The surface that this binder covered was made mostly of helices, with exposed hydrophobic side chains, a scattering of polar ones, and a patch where glycine and alanine lay among aromatic rings. It belonged to a DUF732 domain-containing protein from an unclassified Mycoabscvirus, and the binder was a minibinder of 93 residues.

The target sequence, possibly one domain of the full protein, was: MAALASPAPAHADPVIDYTGKTAPTVCALLDSTPTFGGIAVVGQLIHNDGLTYEAAGRVIKLSIEAFCPRHVALWNRFVDSANSQTPDHTPAVPAPAPTRVA

The starting binder was: SLEELREKLEEIVERLDEEVEKLAAGGASEAKIEFVRFVKEALENFVKPEEKYDLSHHEFLVSLAESFLKKVEADELKEKEIEASYLIKRLAN

All the structures and binding outcomes here were predicted by computer, and none was measured.

At the start, the binder's second and third helices lay along the target between Tyr18 and Asp49, while its fourth helix and tail reached toward target Tyr53 and Phe78. Each design was made from the best one so far, the parent sequence.

The first design carried Leu64His/Leu91Tyr, and the modelled interface deteriorated sharply. Binder Leu64, in the third helix, had rested on target Leu45 and Asp49. Leu91, in the tail, had sat in a pocket formed by target Ile39, Gly43, Tyr53, Ala56, Gly57 and Phe78. The variant could not be placed reliably, so added polarity at 64 and added bulk at 91 were only suspects.

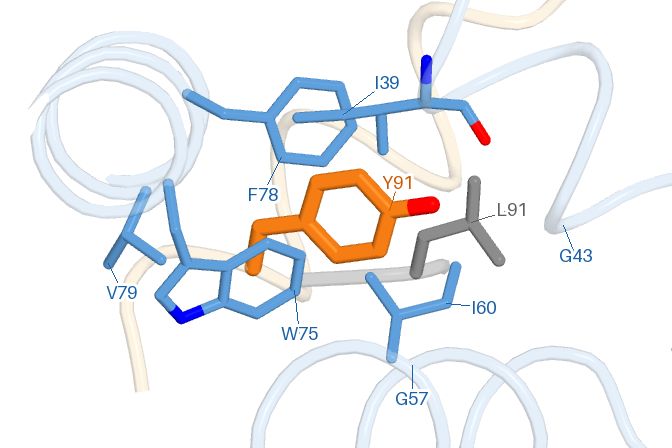
Leu91Tyr is laid onto the parent's pose near target Ile39, Gly43, Gly57 and Phe78, with the old side chain gray, the new one orange and target residues blue. Dashes in these pictures mark polar contacts in a single prediction; only those that persist from model to model count as bonds in the text.

With Phe60His/Ile88Leu, the modelled interface stayed about level. In the third helix, His60 kept the phenylalanine's contacts with target Tyr18, Lys21 and Thr22 and added hydrogen bonds to Thr22 and Asp49. In the tail, Leu88 held target Phe78 but lost Ala82, and binder Ala92 left Phe78. Gains and losses may have cancelled, and the parent sequence was kept.

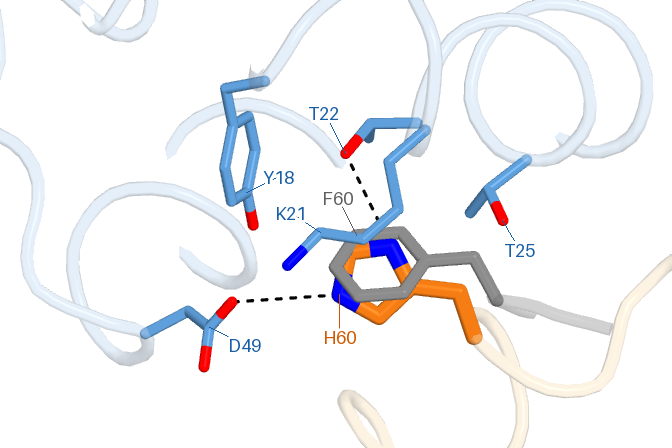
Phe60His is shown with target Tyr18, Lys21, Thr22 and Asp49.

Leu61Glu/Glu81Val made the modelled interface deteriorate severely. Binder Leu61 had lain against target Thr25 and Leu29, and Glu81, in the fourth helix, against target Tyr53. No dependable arrangement emerged for the variant. Burying a charge beside a leucine is usually costly, although the valine could also have contributed.

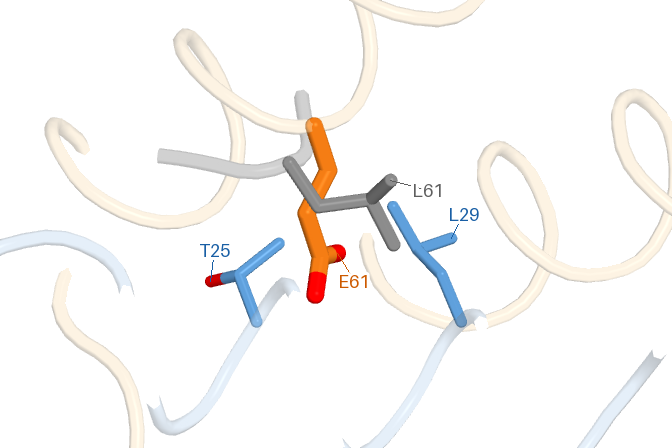
Leu61Glu is shown beside target Thr25 and Leu29.

Leu64Ser/Leu91Ala brought a large deterioration in the modelled interface, and the binder's position became uncertain. Both replacements removed hydrophobic bulk. Serine probably covered target Leu45 poorly, and alanine would have left much of the pocket beside target Phe78 empty, but their effects could not be separated.

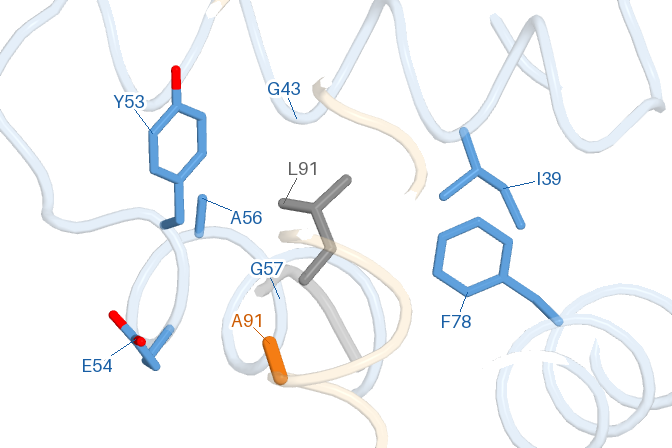
Leu91Ala is laid onto the parent's pose among target Ile39, Gly43, Tyr53 and Phe78.

Under Ala42Thr/Leu61His, the modelled interface deteriorated. In the second helix, Ala42 had only grazed target Ser32 and Thr33, whereas threonine reached target Val41. His61 stayed against target Thr25 but lost the backbone hydrogen bond to it and the contact with Leu29. Those losses plausibly outweighed the new packing.

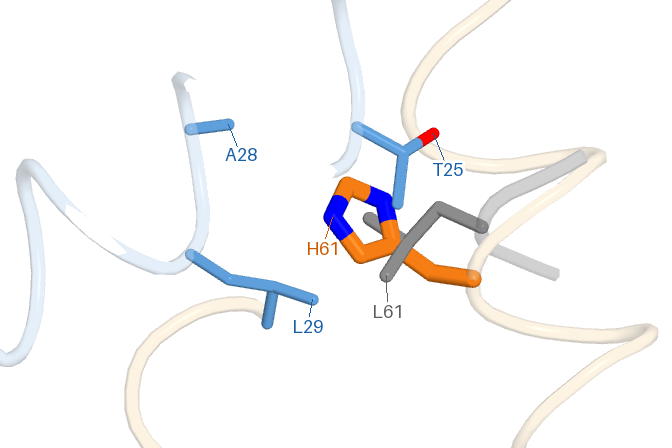
Leu61His is shown with target Thr25, Ala28 and Leu29.

Next came Leu64Ile/Leu91Tyr, with which the modelled interface deteriorated greatly. Ile64 preserved the contacts with target Leu45 and Asp49, but Tyr91 lay outside the pocket, against only target Tyr53 and Glu54, and the binder shifted. This suggested that a hollow which accommodated leucine was too tight for a large ring bearing a hydroxyl, though the tyrosine was never tested alone.

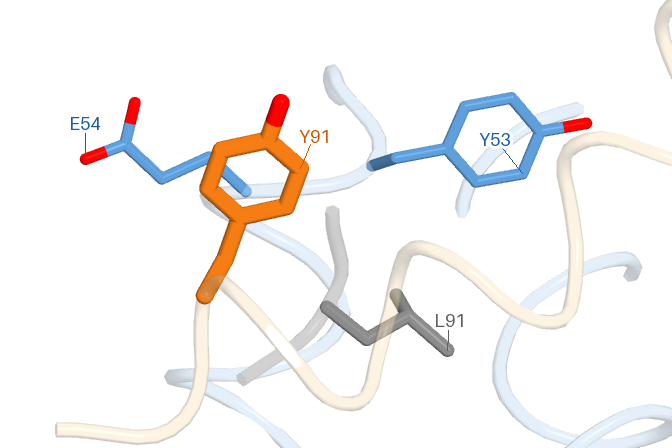
Leu91Tyr is shown by target Tyr53 and Glu54, with the old binder laid onto the new pose.

With Ala42Val/Glu81Asp, the modelled interface improved. Val42 settled against target Thr33, which alanine had scarcely reached, and Asp81 formed a hydrogen bond to target Tyr53, where glutamate had simply leaned. The binder shifted, its Tyr86 and Leu87 leaving that tyrosine and its Ile88 leaving target Ala82. Fuller packing, a better placed carboxylate or both may have helped. This design became the parent sequence.

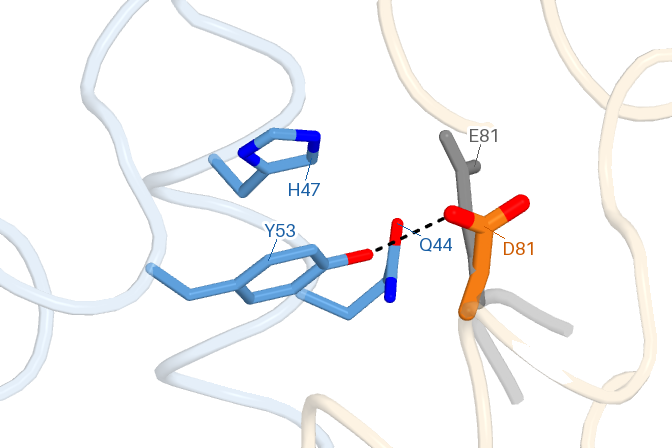
Glu81Asp is shown with target Gln44, His47 and Tyr53.

Leu61Trp/Asp81Leu followed, and the modelled interface deteriorated steeply. The parent's Leu61 had touched target Thr25 and Leu29, but the variant gave no trustworthy structure for comparison. Leucine at 81 could not supply the side-chain hydrogen bond to target Tyr53, and tryptophan may have been an awkward fit at 61.

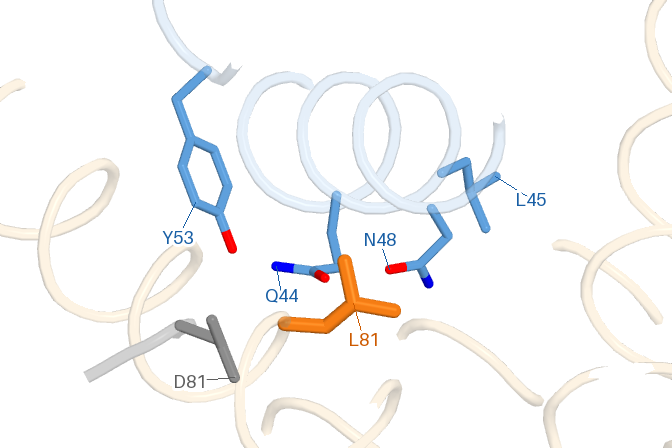
Asp81Leu is laid onto the parent's pose near target Gln44, Leu45, Asn48 and Tyr53.

The design with Phe46Pro/Ile88Val saw its modelled interface deteriorate. Binder Phe46 had covered target Ala28, Leu29 and Ser32, and proline made no lasting contact in its place, while Val88 still met target Phe78 in a shifted pose. Losing the ring seemed the likelier cause, perhaps compounded by proline's tendency to disturb helices.

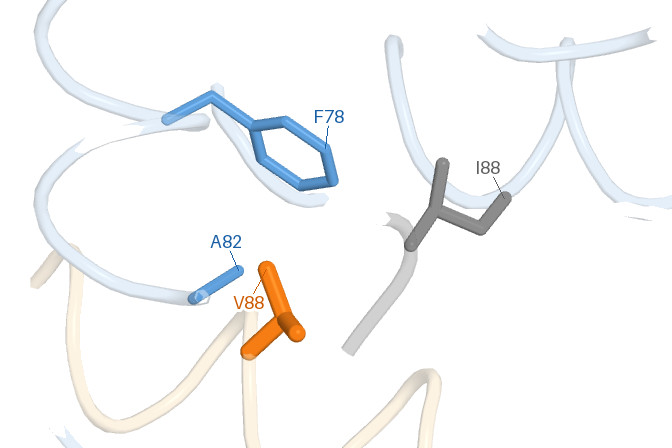
Ile88Val is shown by target Phe78 and Ala82, with the old binder laid onto the new pose.

After Phe60Ile/Leu61Thr, the modelled interface deteriorated. Ile60 exchanged target Tyr18 for Thr25, while Thr61 lost target Leu29 and only brushed Thr25. The binder moved, and its His58 lost hold of target Pro24. Threonine was probably too short and polar to stand in for leucine.

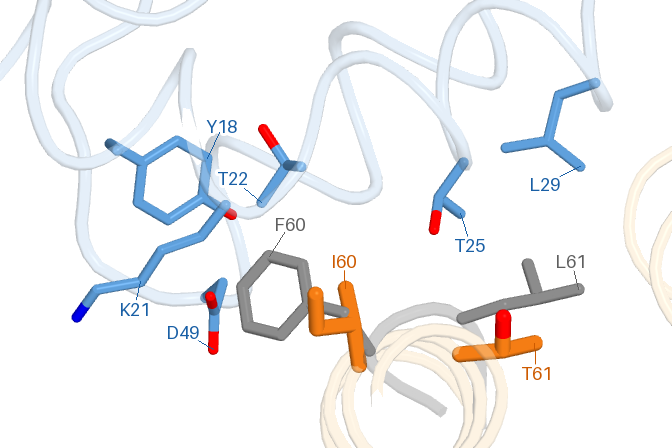
Phe60Ile/Leu61Thr is shown with target Tyr18, Lys21, Thr22, Thr25 and Leu29.

Glu50Ser/Phe60Ile improved the modelled interface. Binder position 50, in a loop, had no stable contact with the target before or after. Ile60 lay on target Thr22 and Thr25, giving up Tyr18 and Lys21, and binder His57 took over from His58 against target Pro24. These contacts did not readily explain the gain, but the result pointed to Thr61 as the previous design's liability. Both replacements entered the parent sequence.

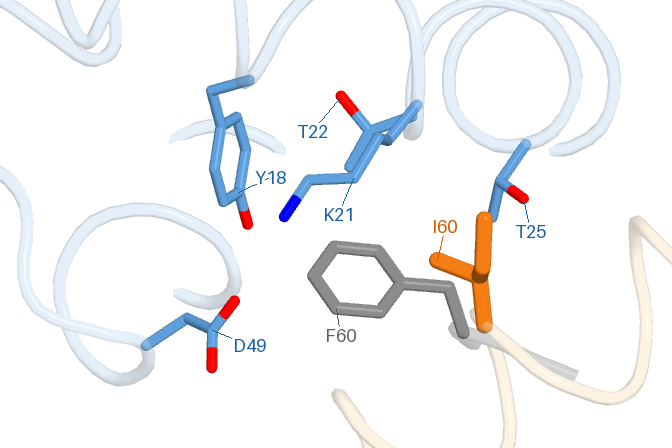
Phe60Ile is shown with target Tyr18, Lys21, Thr22 and Thr25.

Leu87Asn/Ile88Gly brought an improvement in the modelled interface. Where the fourth helix met the tail, Leu87 had made no persistent contact, and Asn87 lightly touched target Ala82 and Gln85. Gly88 gave up most of the isoleucine's packing against target Ala40 and Phe78. The binder shifted, however, and its Arg90 came to lie on target Tyr53 and Glu54, regaining a salt bridge to Glu54 seen in the starting design. A more flexible junction may have let the tail settle, and this pair too was carried forward.

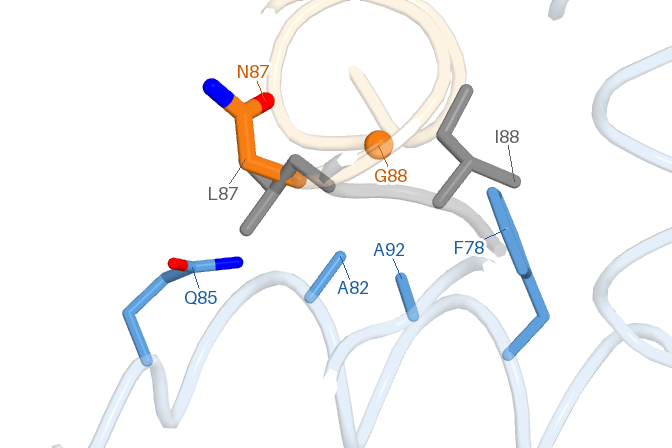
Leu87Asn/Ile88Gly is shown by target Phe78, Ala82 and Gln85, with the old binder laid onto the new pose.

With Leu77Lys/Arg90Lys, the modelled interface deteriorated. Loop residue 77 lost a faint contact with target Gln44. Lys90 still rested on target Tyr53 and Glu54 but formed no salt bridge, and the hydrogen bonds from binder Lys71 to target Asn48 and from binder Asp81 to target Tyr53 disappeared. Positive charge alone was apparently insufficient at 90, perhaps because arginine reaches farther and pairs with a carboxylate across a broader edge.

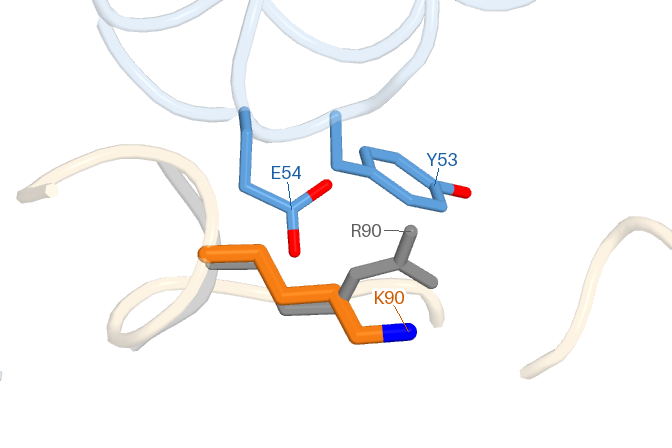
Arg90Lys is shown beside target Tyr53 and Glu54.

Tyr53Phe/His57Asp, in the binder, left the modelled interface essentially unchanged. The binder's own Tyr53, a loop residue, had leaned on target Ser32, and phenylalanine leaned on Ala28 instead. Asp57 lost the histidine's marginal contacts with target Pro24 and Thr25, while binder His58 gained a hydrogen bond to Thr25. These looked like even trades at the rim, and neither replacement was kept.

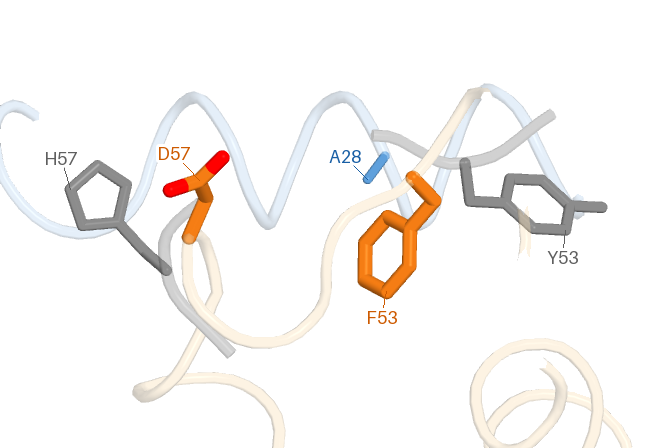
Binder Tyr53Phe/His57Asp is shown near target Ala28, with the old binder laid onto the new pose.

Phe38Leu/Leu61Trp caused the modelled interface to deteriorate. In the second helix, Phe38 had spanned target Thr33, Gly37, Val41 and Pro96, and leucine retained only Gly37 and Val41. Trp61 kept the contacts with target Thr25 and Leu29, but binder Leu91 lost target Gly43, Tyr53 and Ala56. Either the smaller footprint at 38 or an indirect effect of bulk at 61 could have been responsible.

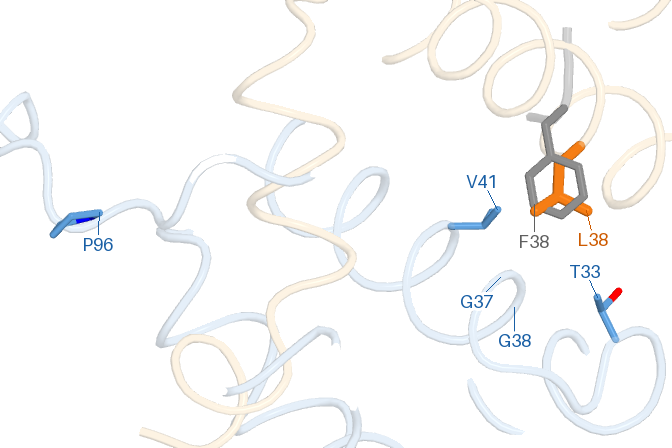
Phe38Leu is shown with target Thr33, Gly37, Val41 and Pro96.

When the binder received Tyr53Leu/Leu61Ser, the modelled interface deteriorated sharply. Leu53 lost target Ser32 and hardly reached Ala28, while Ser61 lost target Leu29 and merely skimmed Thr25. Binder Phe35 also came away from target Val41. Shrinking both side chains probably left the same target helix poorly covered.

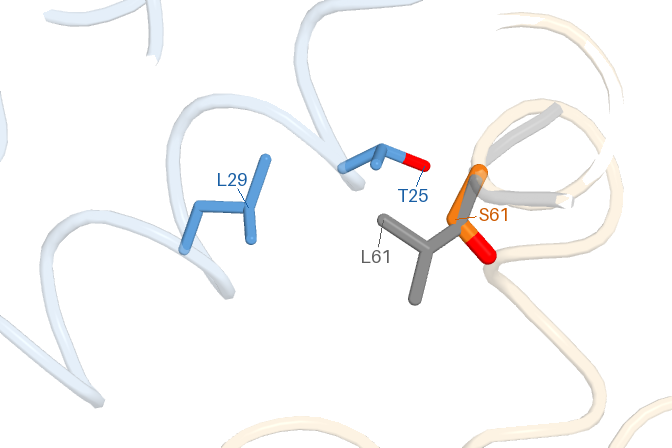
Leu61Ser is shown beside target Thr25 and Leu29.

The best design overall therefore carried Ala42Val/Glu50Ser/Phe60Ile/Glu81Asp/Leu87Asn/Ile88Gly. Its modelled interface had improved greatly over the start and was predicted with confidence.

Its sequence was: SLEELREKLEEIVERLDEEVEKLAAGGASEAKIEFVRFVKEVLENFVKPSEKYDLSHHEILVSLAESFLKKVEADELKEKDIEASYNGKRLAN

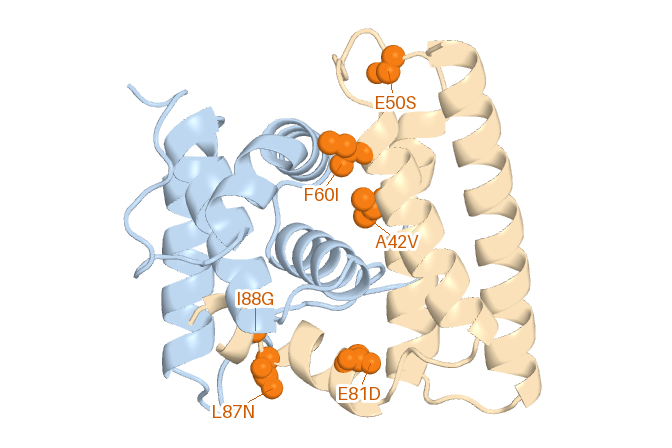
The whole final complex is shown with the target pale blue, the binder pale orange and the side chains that differ from the start as orange spheres.

Against this target, the predictions favored a run of well-fitted hydrophobic side chains. Binder Leu61 and Phe46 covered the area around target Leu29, binder Phe38 and Val42 covered target Thr33 and Val41, and binder Leu64 and Phe68 covered target Leu45. In the tail, Leu91 occupied the glycine-lined pocket beside target Phe78. Around these, the favored designs had an aspartate at 81 hydrogen-bonded to target Tyr53 and an arginine at 90 paired with target Glu54. Binder position 60 accepted isoleucine or histidine, and 87 and 88 did not need large hydrophobic groups.

Because the replacements came in pairs, each single-position lesson remained an inference. Still, the predictions went against every design that replaced Leu61, whether with a charged, polar or larger residue, and every design that enlarged or shrank Leu91. They also argued for avoiding a polar residue at 64, proline at 46, a smaller side chain at 38, a nonpolar one at 81 and lysine at 90.